# Editing a nanobody against a bacterial EIIA protein

Our target is the EIIA 2 component of a phosphoenolpyruvate-dependent sugar PTS family porter from Coriobacteriales. The site we'll look at combines helices, loops and a little strand, with hydrophobic side chains alongside polar and charged ones.

Here is the target: MNAMAEVLKRENVQIVDACQDWKDAVHVAVQPLVDQGYVTAGYIDGIISNAEEYGPYFVIAPELALLHARPEQGVIRRQLAVSVVRAGIVFKEGAQPVHLLVTLAATDPDGHIEAMRTLATMFSDPASIRAIIDAKTPDEIYELFTRDI

And here is our starting nanobody: DVQLVESGGGLVHPGGSLRLSCAASGRTFALNLRGWFRQAPGKDREFVAAIKLDDGETYYADSVQGRFTISRDNDKNSVYLQMNSLKPEDTAVYYCAAKLGSFDIRDESQYLYWGRGTQVTVSS

Modelled complex:
Amino acid sequence: MNAMAEVLKRENVQIVDACQDWKDAVHVAVQPLVDQGYVTAGYIDGIISNAEEYGPYFVIAPELALLHARPEQGVIRRQLAVSVVRAGIVFKEGAQPVHLLVTLAATDPDGHIEAMRTLATMFSDPASIRAIIDAKTPDEIYELFTRDI
Amino acid sequence: DVQLVESGGGLVHPGGSLRLSCAASGRTFALNLRGWFRQAPGKDREFVAAIKLDDGETYYADSVQGRFTISRDNDKNSVYLQMNSLKPEDTAVYYCAAKLGSFDIRDESQYLYWGRGTQVTVSS
């Protein structure tokens, strides 16, 4: 059982058919954490504003976006959310669609870095990303995220 | 397990050149941004240059713009720093570092893995 099992809850894993555009995808992916009080609505705005300034900084590998901003941009409590978008999202003109959106809420710089290290290890194999995207249910996605790696 | 290993440091005269290498090994697939930082004696560590592995976009500190060139060789999982027109002010330990994504590339606290560093000395 990896460290993700301590922060990812089954109800924060979703599969959606499509989003209208990349900003809608950020809203859809992060909204469960807003609703549950892990982040403020401003965290969504912060992620979008950062992407408008830096480009789609959160696309970190083929098929994978790691939605995050600095803790002071709206994190209340540590949490993850996972969204698979069946139709995919194009974050940059000409780029391949992204199907896996992981949202990270970390409360402090040290916790932020530790979560990033865990995710880097977990996604060190592209096959792990593919298996999550191809999963048929949110429960299958949860189990893939929380199994030993 | 991620390792970053720097090489290529040394002693040069002002106006000279050096080429630093950073070889990465281990679970590096998602570590798509590589950077160089440096620390002179008695000073804070400072950003030097960074490169995105996916598209080759580069970033430089103002103090090295036009003199240093960062490059990548993805097949060797390596990045390089070509340092030309070296000045005594460039004397420092140079560190290779890696992070997820291109957010806050100049903030050392955002880098997940660091090499042990290689010494560059520019002396007249």
């Amino acid at each position: 059982m990896n460290a993700m099992a301590e922060v990812l809850k089954r109800e924060n894993v979703q599969i959606v058919d499509a989003c209208q555009d990349w900003k809608d995808a950020v809203h859809v992916a992060v909204q469960p954490l807003v609703d549950q009080g892990y982040v403020t609505a401003g965290y969504i705005d912060g992620i979008i504003s950062n992407a408008e300034e830096y480009g789609p900084y959160f696309v970190i590998a083929p098929e994978l976006a790691l939605l995050h901003a600095r803790p002071e941009q709206g994190v209340i409590r540590r949490q993850l959310a996972v969204s698979v978008v069946r139709a995919g999202i194009v974050f940059k003109e000409g780029a391949q669609p992204v199907h896996l959106l992981v949202t990270l809420a970390a409360t402090d710089p040290d916790g932020h870095i530790e979560a990033m290290r865990t995710l880097a290890t977990m996604f060190s194999d592209p096959a792990s990303i593919r298996a999550i995207i191809d999963a048929k249910t949110p429960d299958e996605i949860y189990e893939l995220f929380t199994r030993d790696i | 397990d991620v390792q970053l290993v720097e090489s290529g440091g040394g002693l040069v005269h002002p106006g000279g050149s050096l080429r630093l290498s950073c070889a990465a090994s281990g679970r590096t697939f998602a570590l798509n941004l590589r950077g160089w930082f440096r620390q002179a004696p008695g000073k804070d560590r400072e950003f030097v240059a960074a490169i995105k592995l996916d598209d080759g976009e580069t970033y430089y500190a103002d103090s090295v713009q036009g003199r240093f060139t960062i490059s990548r060789d993805n097949d060797k999982n390596s990045v390089y720093l070509q340092m030309n027109s070296l000045k005594p002010e460039d004397t420092a330990v140079y560190y290779c570092a890696a992070k997820l994504g291109s957010f806050d590339i100049r903030d050392e606290s955002q880098y997940l893995y660091w090499g042990r560093g290689t010494q560059v000395t520019v002396s007249s």

Numbering runs sequentially along each chain, with no antibody scheme. Every structure and outcome you'll meet is computed, with nothing measured at the bench.

At the outset, the binder's CDR3 sets Leu100 against target Ile60, Met116 and Ala120, and Phe103 against a patch including target Tyr54 and Tyr57. CDR1 lies by target Ser124. We compare each variant with the incumbent, the best design so far, from which it is made.

## 1. L31P and D55G

In CDR1, Leu31 grazes target Ala120, while Asp55 in CDR2 forms a salt bridge with target Lys92. Replacing both leaves predicted binding essentially unchanged, so we keep the starting design. Neither new residue holds a steady contact, which suggests that the bridge contributes little.

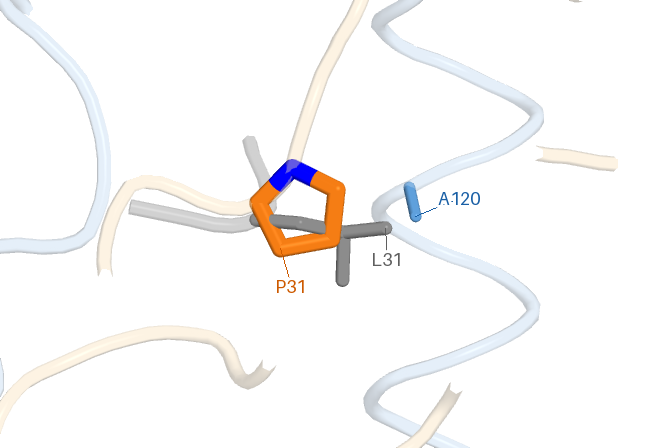
L31P beside target Ala120, with the old side chain gray, the new one orange and the target blue. In every panel, a dashed line is a polar contact in that particular model; the description keeps to bonds found in a majority of the models.

## 2. L100M

Now take Leu100, on the hydrophobic patch of target Ile60, Met116 and Ala120. Methionine brings a large predicted gain, and this variant becomes the incumbent.

Met100 touches the same residues. Elsewhere, binder Ser102 gains a backbone-to-backbone hydrogen bond with target Tyr57, and the bridge to target Lys92 disappears. Perhaps the flexible, unbranched side chain lets CDR3 settle more comfortably.

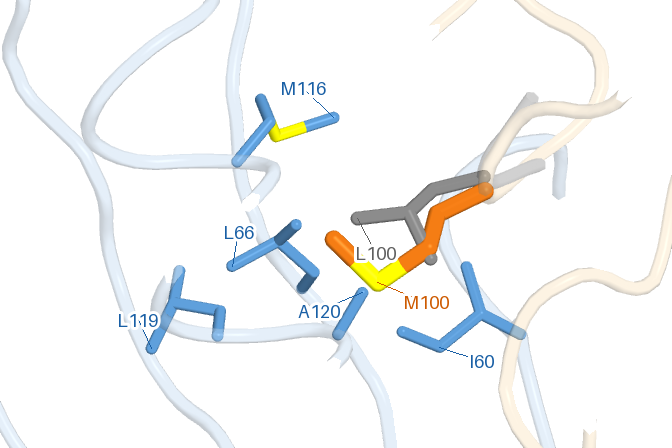
L100M among target Ile60, Leu66, Met116, Leu119 and Ala120.

## 3. S109G

Further along CDR3, Ser109 only brushes target Ile113. Glycine is predicted to impair binding, so serine stays. The faint contact persists, and the contacts don't explain this result.

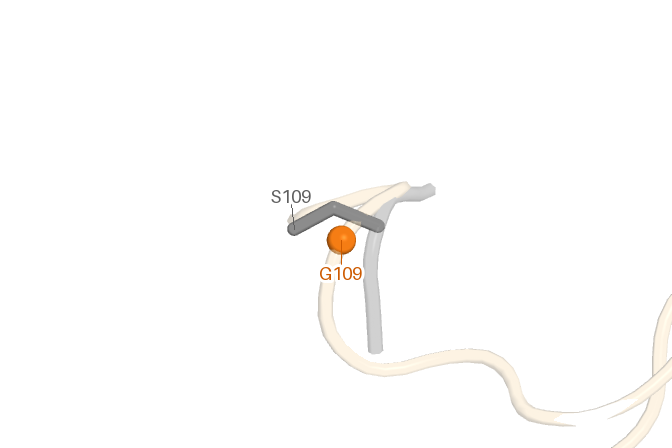
S109G, with no target residue near enough to draw.

## 4. F29W and A30G

Back in CDR1, Phe29 rests against target Ala61, Ser124 and Pro126, and Ala30 against target Phe123. The pair produces a large predicted loss and is dropped. No reliable bound arrangement emerges. Tryptophan may be too bulky, or glycine may give up useful packing, but we can't separate the two.

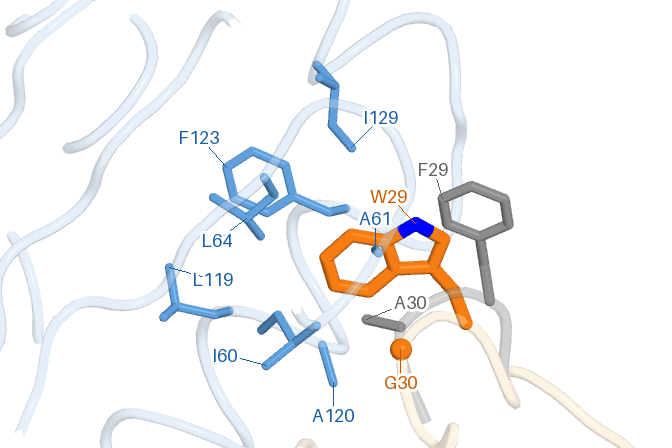
F29W and A30G near target residues including Ala61, Ala120 and Phe123.

## 5. S109G and Y113R

Both CDR3 positions make only glancing contact, Ser109 with target Ile113 and Tyr113 with target Arg117 and Thr121. These edits are predicted to impair binding severely, and the incumbent stands.

Binder Arg113 now puts positive charge near target Arg117, and binder Leu112 loses its backbone hydrogen bond to that residue. Repulsion is a plausible cause, though S109G is already unfavorable alone. A new salt bridge from binder Arg27 to target Asp125 apparently cannot compensate.

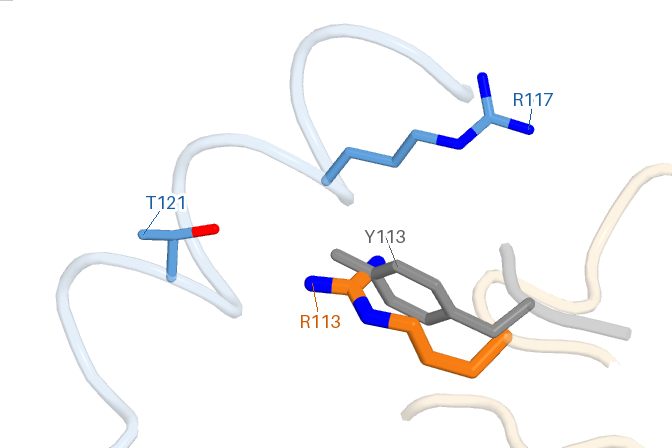
Y113R next to target Arg117 and Thr121.

## 6. S102E

Recall that Ser102, in CDR3, bonds through its backbone to target Tyr57. With glutamate we see a large predicted loss, so we keep serine. Glu102 finds no lasting partner, and binder Phe103 loses contact with target Ala69. A longer, charged side chain probably disturbs the loop's close approach.

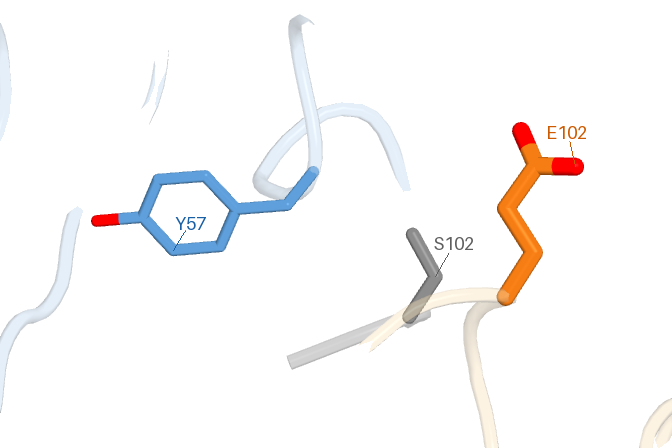
S102E beside target Tyr57.

## 7. N32Y and M100Y

Asn32 in CDR1 and Met100 in CDR3 share target Ile60, and the methionine also reaches target Met116 and Ala120. Two tyrosines are predicted to impair binding greatly, and neither is kept. This variant cannot be placed on the target with confidence. Crowding around target Ile60 is a reasonable guess, with either ring potentially responsible.

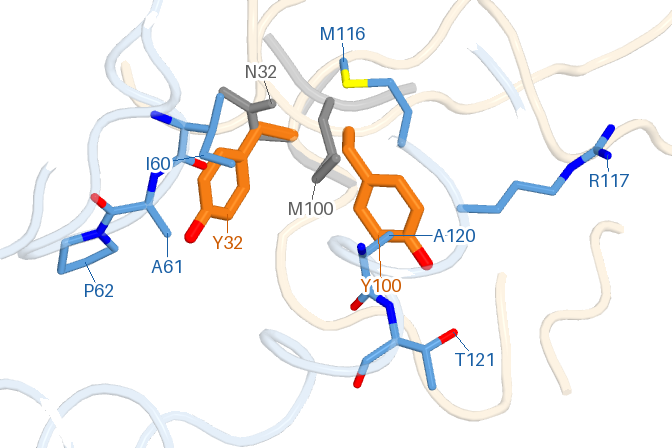
M100Y and N32Y laid onto the earlier design's pose, near target Ile60, Met116 and Ala120.

## 8. G101L and D104E

In CDR3, Gly101 skims target Tyr57 and Ile60, and Asp104 pairs with target Arg70. Here we get a predicted gain, and both edits enter the incumbent.

Leu101 lies against target Ile60, and Glu104 preserves the salt bridge. Binder Ser102 trades its bond to target Tyr57 for one to His68, while CDR1 gives up contacts from Phe29 to target Ala61 and from Asn32 to target Ile60. Added hydrophobic burial could help, as could the acid's longer reach.

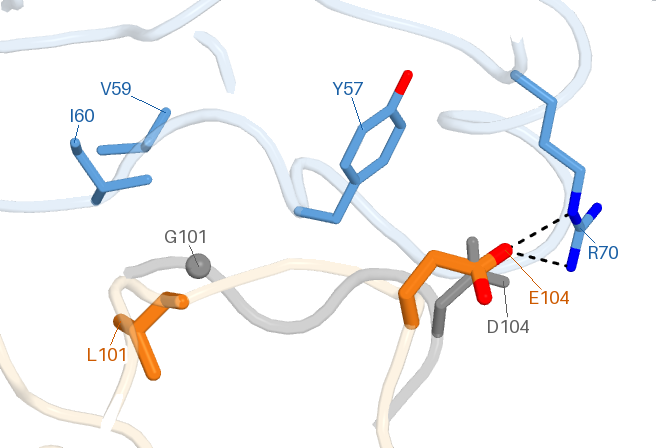
G101L and D104E with target Tyr57, Val59, Ile60 and Arg70.

## 9. L31F

We return to CDR1's Leu31, which hardly meets target Ala120. The predicted loss with phenylalanine is large, and leucine stays. There is no trustworthy pose to inspect. Possibly the ring distorts CDR1, since a residue can shape a loop while scarcely touching the target.

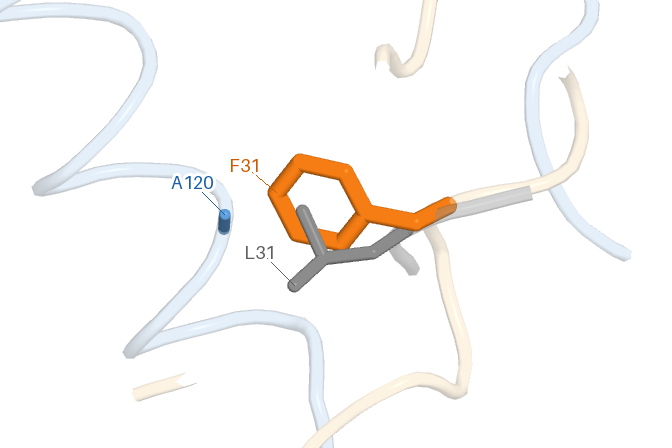
L31F beside target Ala120.

## 10. F29G and S109G

By now, Phe29 in CDR1 contacts target Pro62, Ser124 and Pro126, and Ser109 in CDR3 leans on target Pro109. Two glycines are predicted to improve binding, and we carry both forward.

Gly29 makes a backbone hydrogen bond to target Ser124, while Gly109 only grazes target Pro109. Removing the ring may let the CDR1 backbone approach the helix. You might credit F29G, given variant 3, but the surroundings of binder position 109 have changed, so that remains unproven.

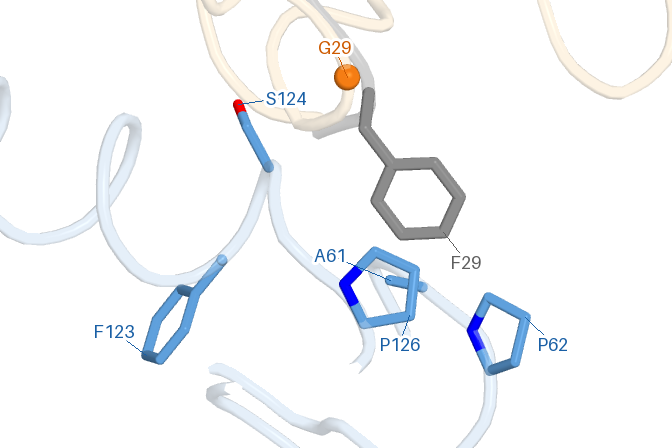
F29G near target Ala61, Pro62, Phe123, Ser124 and Pro126.

## 11. A30Y and F103V

In CDR1, Ala30 nestles against target Ala120 and Phe123 and bonds through its backbone to Ser124. In CDR3, Phe103 spans target Tyr54, Tyr57, His68, Ala69 and Arg70. The result is a large predicted loss, and the incumbent holds.

Val103 no longer reaches target Tyr54 or Arg70. Tyr30 finds new contacts, including target Ala61 and Leu64, but CDR1's backbone bonds to target Ser124 vanish. Lost aromatic packing and a displaced CDR1 could each contribute.

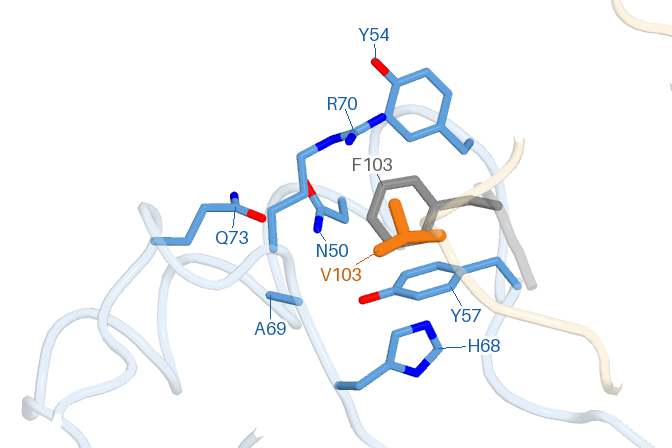
F103V among target residues including Tyr54, Tyr57, His68 and Arg70.

## 12. R27Q and L101M

CDR1's Arg27 lies along target Thr121, with a backbone bond to Ser124, and CDR3's Leu101 covers target Ile60. Changing both is predicted to impair binding sharply, so we keep neither edit.

Gln27 retains the bond but loses target Thr121. Met101 shifts to target Leu66 and His68, and binder Ser102 loses its bond to that histidine. Either disruption may matter.

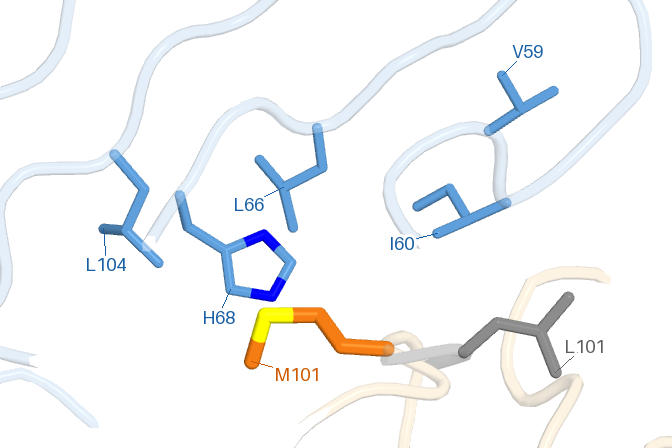
L101M near target Val59, Ile60, Leu66 and His68.

## 13. G29N

Gly29 holds target Ser124 through the CDR1 backbone. Asparagine gives a predicted loss, and glycine remains. Yet Asn29 keeps that bond and adds both packing and a hydrogen bond to the serine's backbone. The contacts don't account for the loss; perhaps the loop prefers a shape that glycine adopts more easily.

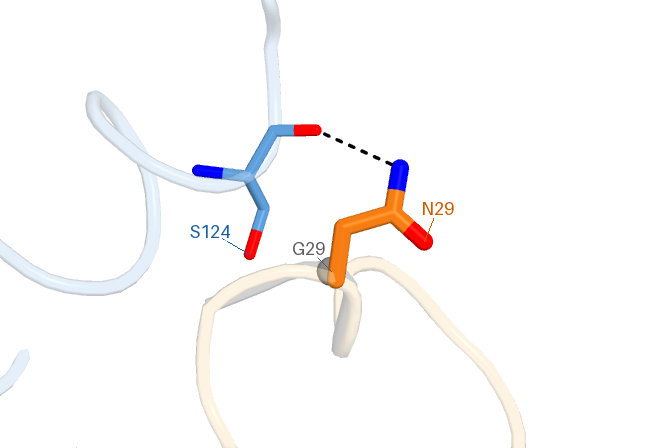
G29N beside target Ser124.

## 14. G29A and A30R

Both CDR1 residues make backbone bonds to target Ser124, and Ala30 also fits against target Ala120 and Phe123. This variant suffers a large predicted loss and is set aside. Its placement is too uncertain to read, though arginine plausibly brings too much bulk and charge to a snug hydrophobic spot.

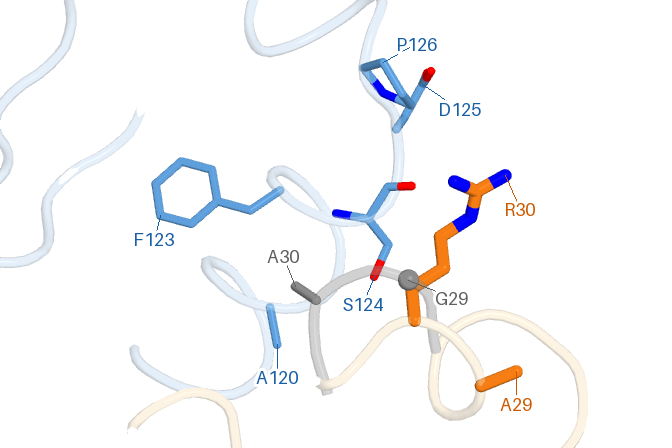
A30R and G29A laid onto the earlier design's pose, near target Ala120, Phe123 and Ser124.

## 15. G29S and L101W

Again we have CDR1's Gly29 bonded to target Ser124, and CDR3's Leu101 on target Ile60. The edits are predicted to impair binding, leaving the incumbent in place.

Ser29 keeps the backbone bond. Trp101 moves to target Tyr57 and His68, and binder Ser102 loses its bond to the histidine. As in variant 12, a longer side chain may intrude there, though losing Gly29 could also cost something.

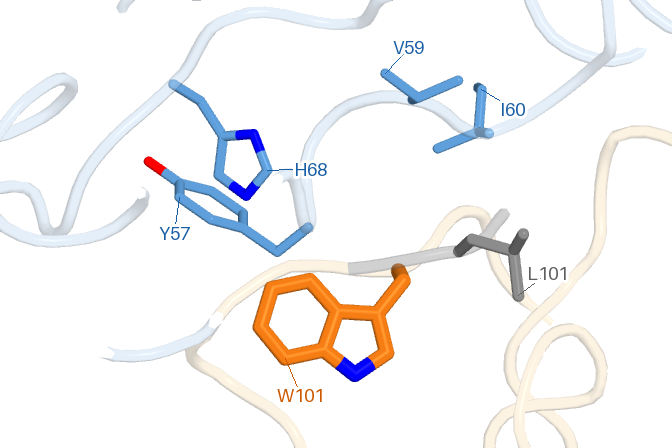
L101W with target Tyr57, Val59, Ile60 and His68.

## What this target wants

The best design overall is variant 10, carrying F29G, L100M, G101L, D104E and S109G. It shows a large predicted gain over the start, with a confidently modelled interface.

Here is its sequence: DVQLVESGGGLVHPGGSLRLSCAASGRTGALNLRGWFRQAPGKDREFVAAIKLDDGETYYADSVQGRFTISRDNDKNSVYLQMNSLKPEDTAVYYCAAKMLSFEIRDEGQYLYWGRGTQVTVSS

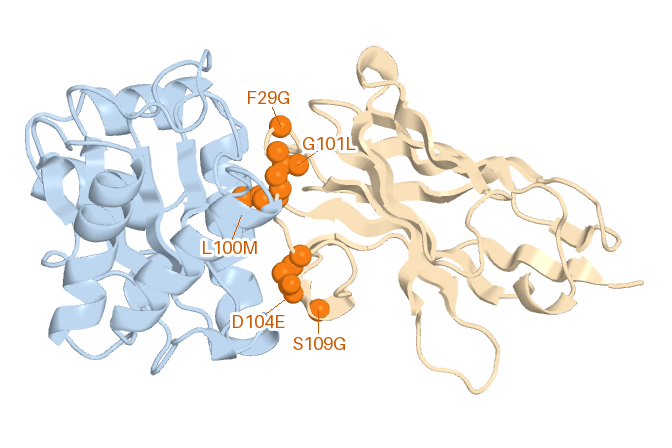
The whole final complex, with the target pale blue, the binder pale orange and side chains that differ from the start as orange spheres.

So what should you take away? In CDR3, the predictions favor flexible, hydrophobic methionine at 100, against target Ile60 and Ala120; this is the only gain traced to a single edit. The favored design continues with leucine at 101 on target Ile60, small, polar serine at 102 by target His68, an aromatic ring at 103 against target Tyr54 and Tyr57, and an acid at 104 for target Arg70. Binder Leu112 and Tyr113 rest against target Arg117.

In CDR1, the predictions favor small residues, glycine at 29 and alanine at 30. Their backbones bond to target Ser124, as does that of binder Arg27, which also contacts target Thr121.

They disfavor glutamate at 102, phenylalanine at 31 and asparagine at 29. Paired edits also caution, less conclusively, against bulk at 30, tyrosines at 32 and 100, longer side chains at 101, a smaller one at 103, and positive charge beside target Arg117.